Designing a nanobody against a YraN family protein

The target is a YraN family protein from Hyphomicrobiales, possibly a single domain of it.

Target sequence: MRGNPKAHRRATRRRAEEDGRRAETFAALYLRLKGYRIIATRYRTRVGEIDLVARRGPTLVFVEVKRRSGAGPAALAGALEAVNARRIAQAAEGFRSARPEFASFDCRFDVIVLAPARLPYHLEDAFRAP

The binder is a 124-residue nanobody, numbered sequentially along its chain rather than by an antibody scheme.

Starting sequence: EVQLVESGGGLVRAGGSLRLSCAASLRGVSFSSLYLGWFRQDPGKEREFVAAISDPLNFISYPDSVKGRFTISKDNARNAVYLQMNNLKPEDTAVYYCAVYSLSPGGYDYEEYWGQGTQVTVSS

Modelled complex:
Amino acid sequence: MRGNPKAHRRATRRRAEEDGRRAETFAALYLRLKGYRIIATRYRTRVGEIDLVARRGPTLVFVEVKRRSGAGPAALAGALEAVNARRIAQAAEGFRSARPEFASFDCRFDVIVLAPARLPYHLEDAFRAP
Amino acid sequence: EVQLVESGGGLVRAGGSLRLSCAASLRGVSFSSLYLGWFRQDPGKEREFVAAISDPLNFISYPDSVKGRFTISKDNARNAVYLQMNNLKPEDTAVYYCAVYSLSPGGYDYEEYWGQGTQVTVSS
């Protein structure tokens, strides 16, 4: 006899949320080591969410963090295909328009793909606002 | 727990060299598991990234402003990280800080530790 379906779904969502939080923490640390300053984490709006907002010099960078279980082009391609560029770009516009200190900054959309015990794959300028 | 002490700063003429050291005192964490960096700051300005090294990923990073002139290295046996600064310019004048990052157990957060800083002054 299987357990309670609603309780099972809640436990699965909580574990996925915890895994996502761990990935974002490591990505933020990785960006710090590449000289970025972290401006915001888990920036949420009604239209979308941005995992990390960072800056380096005059560039404001909106970062989507993805996990992969394995190495190789197929895992990377799958992570990139899962990116919802429209929703991220909409949230980024909201972030930027609310903060005049970034009005003159260049904007860039990056993806960081993480796998256990491996160097992050940081794809700069991974997509453009559609 | 991590405590950091920088040394090796001083006054040097443009074109000269200095070697900064950062000694770490550790409790409950292995030095080889830490993420290490150097930052610098002029008064009234934001802290600027200078170099980073992470072991075991053998990752090293520099901004364009110091690439080719500065070299970060570490000595796990001495719990130390170093910054070799060559061909120094007046623009390199700043207080230099050693920084260490440690992931919390479980990976939900990380801790930052900073030294007190060491002054580097480059005269033209």
């Amino acid at each position: 006899m299987r357990g309670n379906p609603k309780a099972h779904r809640r436990a699965t969502r909580r574990r996925a949320e915890e895994d996502g939080r761990r990935a974002e923490t490591f990505a933020a640390l990785y960006l710090r080591l590449k000289g970025y300053r972290i401006i915001a984490t888990r920036y949420r709006t009604r239209v979308g969410e941005i995992d990390l907002v960072a800056r380096r010099g005059p560039t404001l960078v909106f970062v989507e963090v993805k996990r992969r279980s394995g190495a190789g082009p197929a895992a990377l391609a799958g992570a990139l295909e899962a990116v919802n560029a429209r929703r991220i770009a909409q949230a980024a516009e909201g972030f930027r328009s609310a903060r005049p200190e970034f009005a003159s900054f260049d904007c860039r959309f990056d993806v960081i793909v993480l796998a256990p015990a491996r160097l992050p794959y940081h794809l700069e300028d991974a997509f453009r606002a559609p | 727990e991590v405590q950091l002490v920088e040394s090796g700063g001083g006054l040097v003429r443009a074109g000269g060299s200095l070697r900064l050291s950062c000694a770490a005192s550790l409790r409950g964490v292995s030095f080889s598991s830490l993420y290490l960096g150097w930052f610098r700051q002029d008064p009234g300005k934001e802290r600027e990234f200078v170099a980073a090294i992470s072991d075991p990923l053998n990752f090293i990073s520099y901004p364009d402003s110091v690439k080719g002139r500065f070299t970060i290295s570490k000595d796990n046996a001495r719990n130390a990280v170093y910054l070799q600064m060559n061909n120094l310019k007046p623009e390199d004048t700043a207080v230099y800080y050693c920084a260490v990052y440690s992931l919390s157990p479980g990976g939900y957060d990380y801790e930052e530790y900073w030294g007190q800083g060491t002054q580097v002054t480059v005269s033209s």

The site centres on a target helix running through Glu18 to Lys34, with neighbouring strand residues such as Arg37 and Arg55, and a loop carrying Leu119 and Pro120. All structures here are predicted, and every binding outcome is computed from them rather than measured. Each design is made from, and compared with, the best one so far, called the reference.

Rank Y101I/Y110F against the reference: which is predicted to bind more strongly?

Result: The reference, by far. In the binder's CDR3, Tyr101 lies against target Leu29, Arg32 and Leu33 and hydrogen-bonds to Arg32, while Tyr110 touches Leu29. With the first ring gone and the second lacking its hydroxyl, no reliable complex emerges. Either change could be responsible.

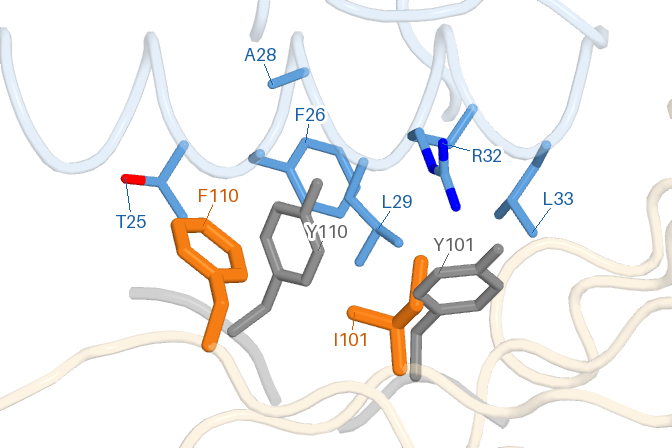
Y101I/Y110F laid onto the earlier pose near target Leu29, Arg32 and Leu33, with old side chains gray, new ones orange and target residues blue. These views use one predicted model apiece and draw its polar contacts as dashes; a bond that most other predictions lack is treated as absent in the text.

Weaker or stronger: the binder with Y35V/E112D?

Result: Predicted to be much weaker. The binder's Tyr35, in CDR1, covers target Phe26, Leu29 and Leu33, and its Glu112, in CDR3, forms a salt bridge with target Arg32. Both replacements are shorter and may fall short of their partners, but the binder's placement is too uncertain to tell.

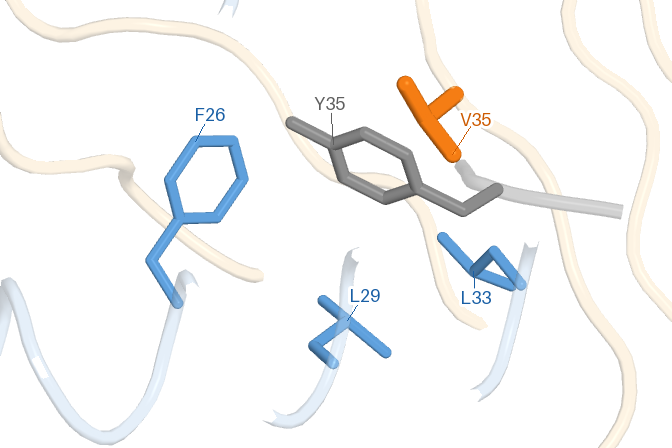
Y35V beside target Phe26, Leu29 and Leu33.

Would Y108M make the binder bind any differently?

Result: Yes, more strongly in the prediction. Like tyrosine, methionine at this CDR3 position rests against target Glu18, Arg21 and Arg22. The hydrogen bond to Arg22 goes, a backbone bond to target Thr25 stays, and another appears to Arg21. A flexible chain may settle better along the long stems of these charged residues. Y108M is carried forward.

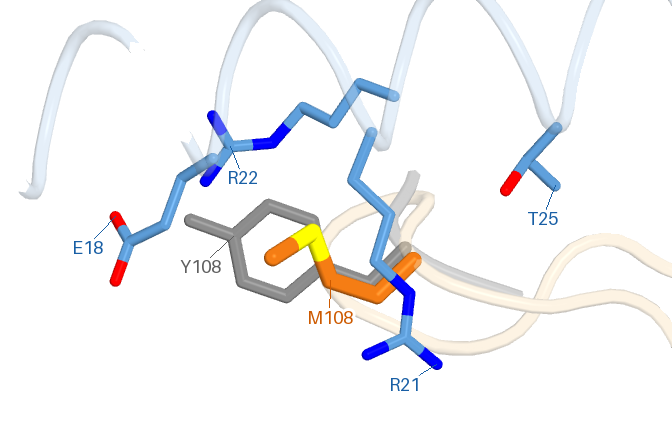
Y108M among target Glu18, Arg21, Arg22 and Thr25.

How does Y101I alone rank against the reference?

Result: The reference is predicted to bind far more strongly. The binder loses its ring against target Leu29, Arg32 and Leu33, along with the hydrogen bond, and no dependable pose remains. Isoleucine is hydrophobic, but probably too short and branched to span this surface.

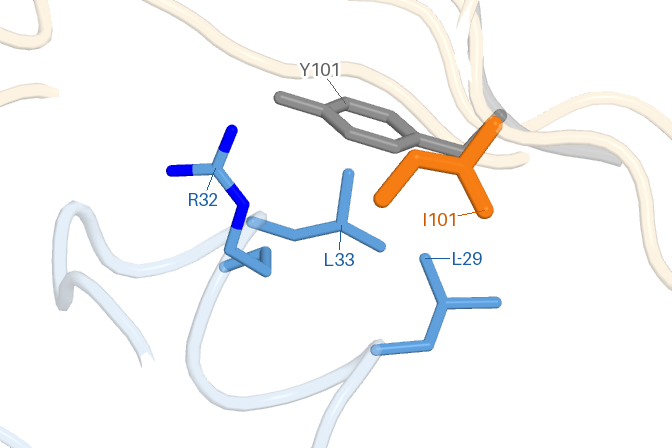
Y101I laid onto the earlier pose beside target Leu29, Arg32 and Leu33.

Is the binder with F59V weaker or stronger?

Result: Much weaker, as modelled. The binder's Phe59, in CDR2, reaches target Tyr30, Leu33 and Leu119. With valine the complex cannot be placed with confidence, suggesting that so short a side chain leaves this hydrophobic patch underfilled.

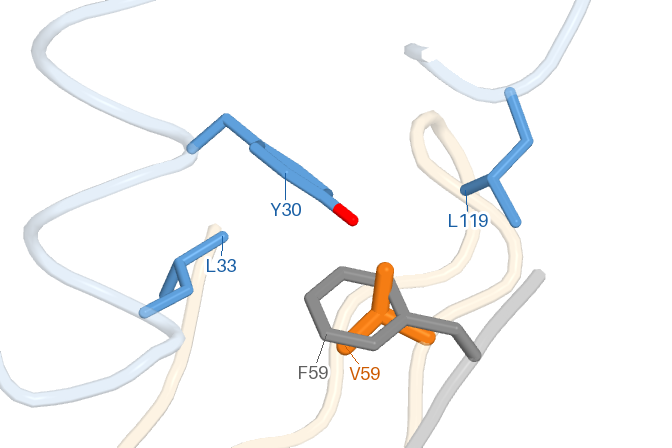
F59V laid onto the earlier pose near target Tyr30, Leu33 and Leu119.

Would A52F/G107E alter binding?

Result: Yes, it is predicted to be far weaker. The binder's small Ala52, in CDR2, sits against target Leu33, and its Gly107, in CDR3, only grazes target Arg22 and Thr25. No convincing pose survives. A ring may crowd Leu33, or glutamate may disturb a loop shape that glycine allows.

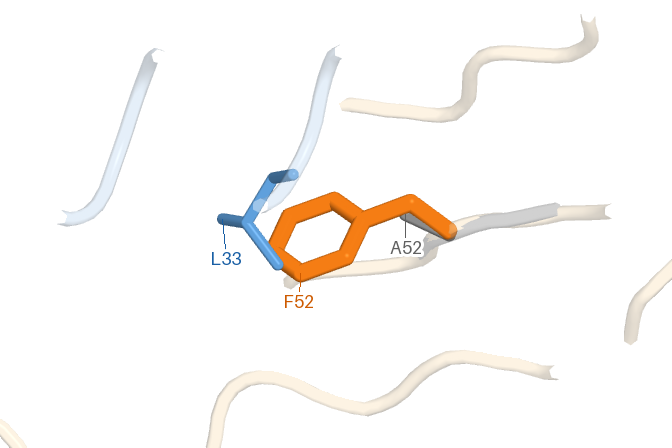
A52F laid onto the earlier pose next to target Leu33.

Which binds more strongly, Y110W or the reference?

Result: The reference, by a wide predicted margin. The binder's Tyr110 leans on target Leu29, whereas tryptophan yields no trustworthy complex. Its larger double ring may not fit beside the helix.

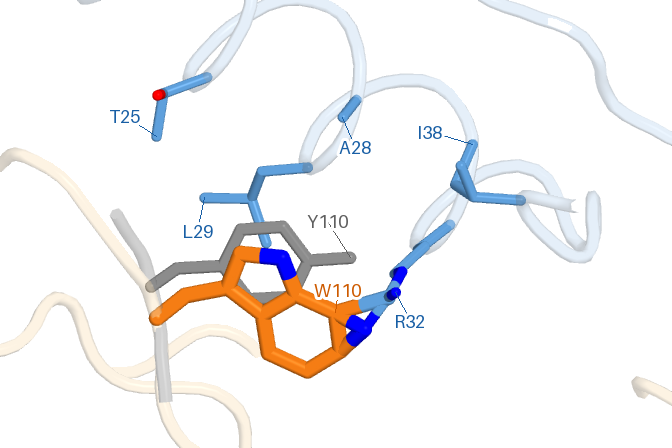
Y110W near target Thr25, Ala28, Leu29, Arg32 and Ile38.

Weaker or stronger: the binder with F59L/Y101F?

Result: Predicted to be stronger. The binder's Leu59 keeps contact with target Leu33 but gives up Tyr30 and Leu119. Its Phe101 still covers target Leu29, Arg32 and Leu33, without the hydrogen bond, which is evidently dispensable here. These lost contacts do not explain the gain, and neither change can take sole credit. Both join the reference.

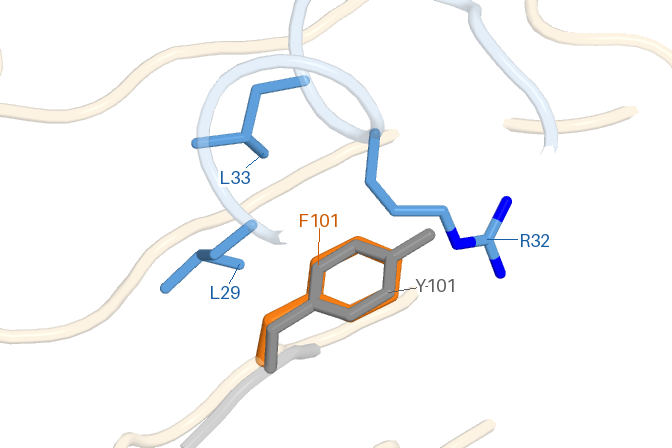
Y101F against target Leu29, Arg32 and Leu33.

Would L57D make any difference to binding?

Result: Yes, modelled binding is much weaker. The binder's Leu57, in CDR2, now nestles against target Phe26, Tyr30 and Pro120. Aspartate brings a charge to this largely nonpolar patch, a likely reason why no reliable pose is found.

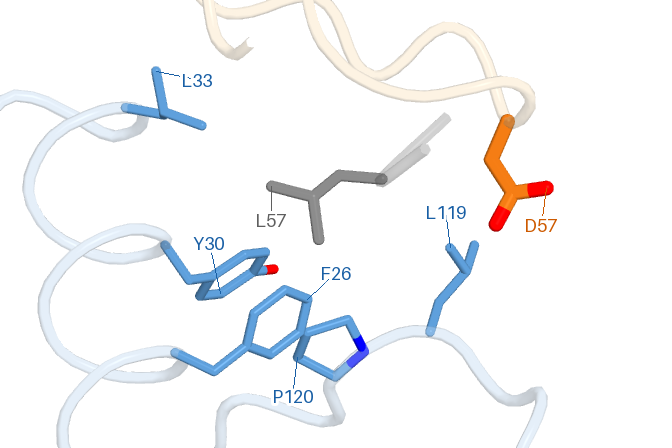
L57D laid onto the earlier pose near target Phe26, Tyr30, Leu119 and Pro120.

Rank L57Q/Y110I against the reference: which comes out stronger?

Result: The reference appears far stronger in the prediction, although the variant still docks. At binder position 57, glutamine keeps target Phe26 but trades Tyr30 and Pro120 for Leu119. At 110, isoleucine keeps target Leu29 but trades Ala28 for Thr25. The polar amide, the missing ring or both may make for a poorer fit.

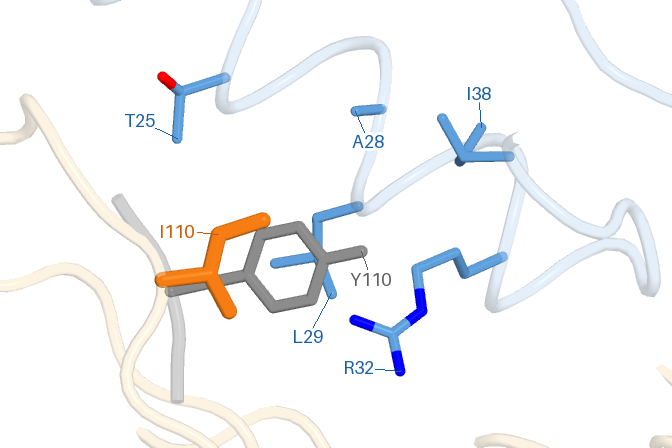
Y110I near target Thr25, Ala28 and Leu29.

Does L59E/F101Y make the binder weaker or stronger?

Result: Much weaker by prediction, with no settled pose. The binder's Leu59 and Phe101 both meet target Leu33 in the reference. Since tyrosine at 101 docks in earlier designs, a charged glutamate against that leucine is the likelier cause, though it is not tested alone.

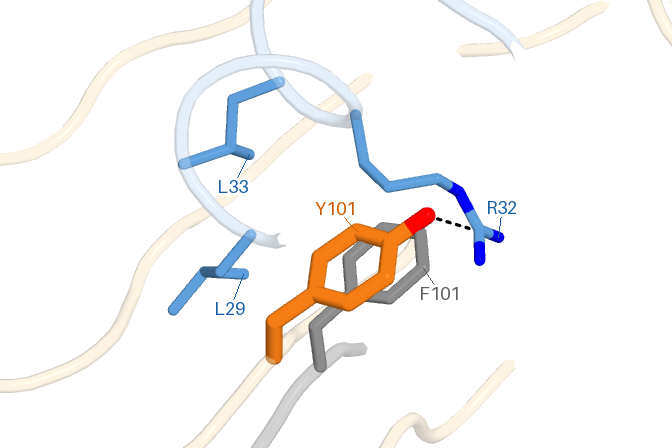
F101Y beside target Leu29, Arg32 and Leu33.

Would F101W/D109Q bind any differently?

Result: Yes, it is expected to bind more weakly. The binder's Trp101 meets the same target residues as phenylalanine, Leu29, Arg32 and Leu33, and its residue 109 only brushes target Thr25 before and after. The contacts do not explain the decline; extra bulk or the lost negative charge might.

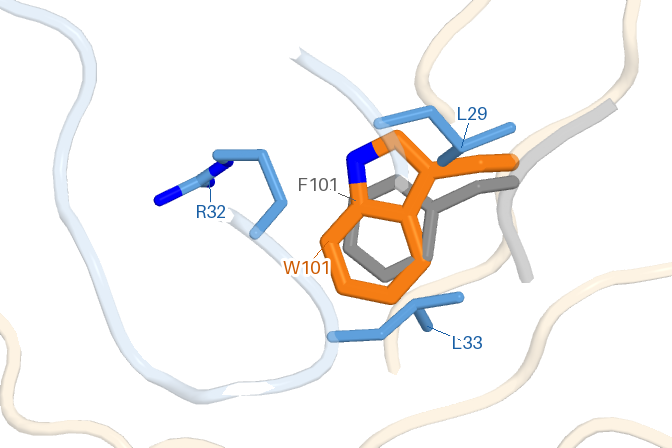
F101W against target Leu29, Arg32 and Leu33.

Which ranks higher, S61G/F101L or the reference?

Result: The reference, with far stronger predicted binding. The binder's Ser61, in CDR2, hydrogen-bonds to the backbone of target Leu33, and glycine has no hydroxyl to offer. Leucine also removes the ring over target Leu29, Arg32 and Leu33. The pose becomes unreliable, as with isoleucine at 101, but either change could contribute.

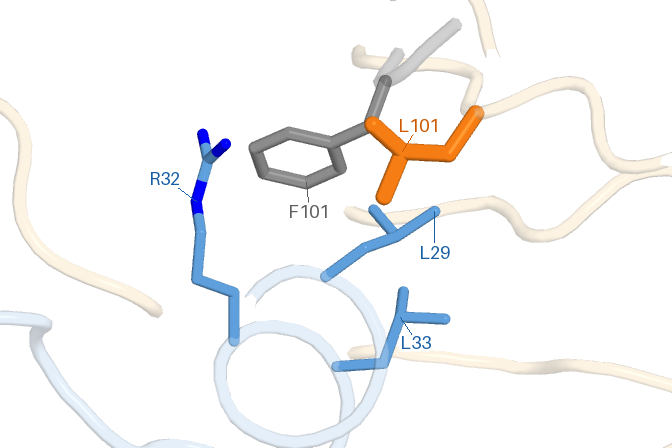
F101L beside target Leu29, Arg32 and Leu33.

Weaker or stronger: the binder with L59G?

Result: Predicted to be far weaker. Glycine removes the binder side chain resting on target Leu33 and may loosen CDR2, and no credible complex results. Together with the valine design, this suggests position 59 needs a hydrophobic group with at least leucine's reach.

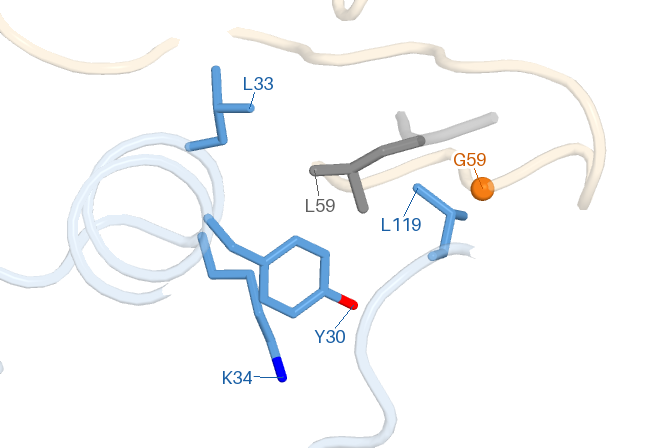
L59G near target Tyr30, Leu33, Lys34 and Leu119.

Would Y35S/L59P shift binding?

Result: Yes, computed binding is much weaker, and the placement is uncertain. The binder's Tyr35 covers target Leu29 and Leu33, and its Leu59 adjoins Leu33 as well. Serine likely leaves a gap, while proline may distort the backbone; their effects cannot be separated.

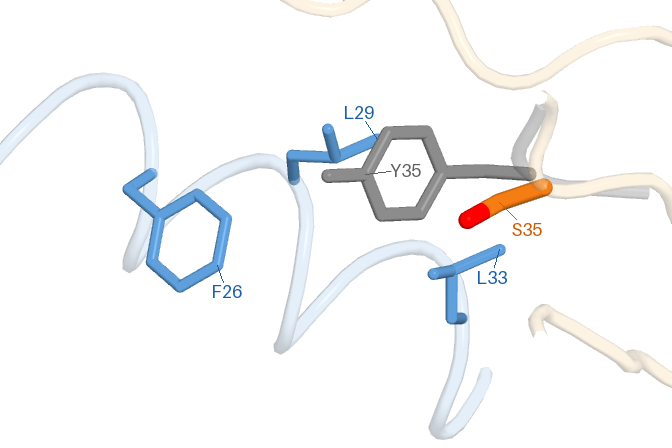
Y35S laid onto the earlier pose near target Phe26, Leu29 and Leu33.

Rank L36P/G106S against the reference: which binds more strongly?

Result: The variant is predicted to be stronger. The binder's Leu36, in CDR1, only skims target Leu33, and proline there makes no consistent target contact. In CDR3, Ser106 keeps glycine's backbone hydrogen bond to target Arg22. No new contact explains the gain, though either change might restrict the backbone helpfully. Both are kept.

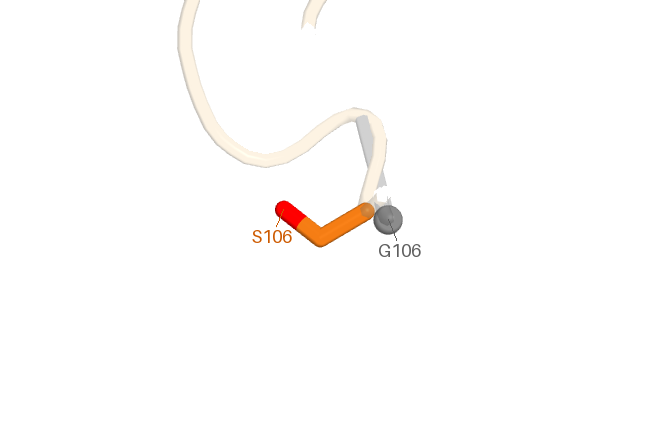
G106S, with no target residue close enough to be drawn.

The best design overall therefore carries L36P/F59L/Y101F/G106S/Y108M. Its interface is modelled with confidence, and it is predicted to bind far more strongly than the starting nanobody.

Final sequence: EVQLVESGGGLVRAGGSLRLSCAASLRGVSFSSLYPGWFRQDPGKEREFVAAISDPLNLISYPDSVKGRFTISKDNARNAVYLQMNNLKPEDTAVYYCAVFSLSPSGMDYEEYWGQGTQVTVSS

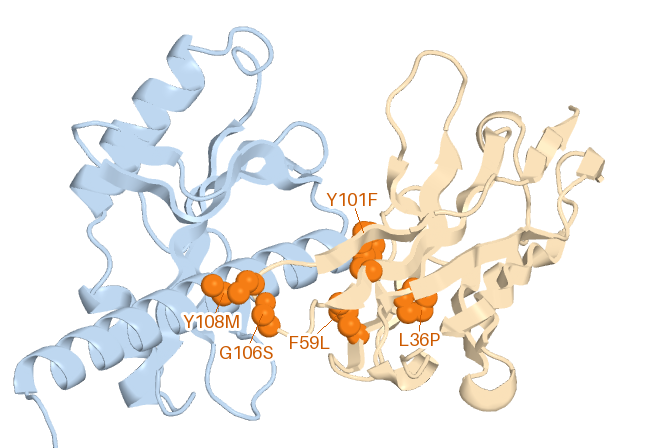
The whole final complex, with the target pale blue, the binder pale orange and side chains that differ from the start as orange spheres.

What does this target want from a binder? The predictions favor close hydrophobic cover for the target's Leu29 and Leu33. On the binder, that means a single aromatic ring at 101, leucine or phenylalanine at 59, and tyrosine at 110. Tyr35 and the small Ala52 also belong to this cover, though they are only changed in pairs. Binder Leu57 suits the patch at target Phe26, Tyr30 and Pro120, and methionine is favored over tyrosine at 108, beside target Glu18 and Arg21.

Polar contacts surround this core in the final model: binder Glu112 pairs with target Arg32, framework Glu46 with target Arg37 and Arg55, and binder Ser61 with the backbone of target Leu33. Framework Phe49 adds packing around target Leu33, Lys34 and Gly35. None of these is tested alone. The predictions argue against charge on the hydrophobic patches, short side chains at 59, losing the ring at 101, and the bulk of tryptophan at 110.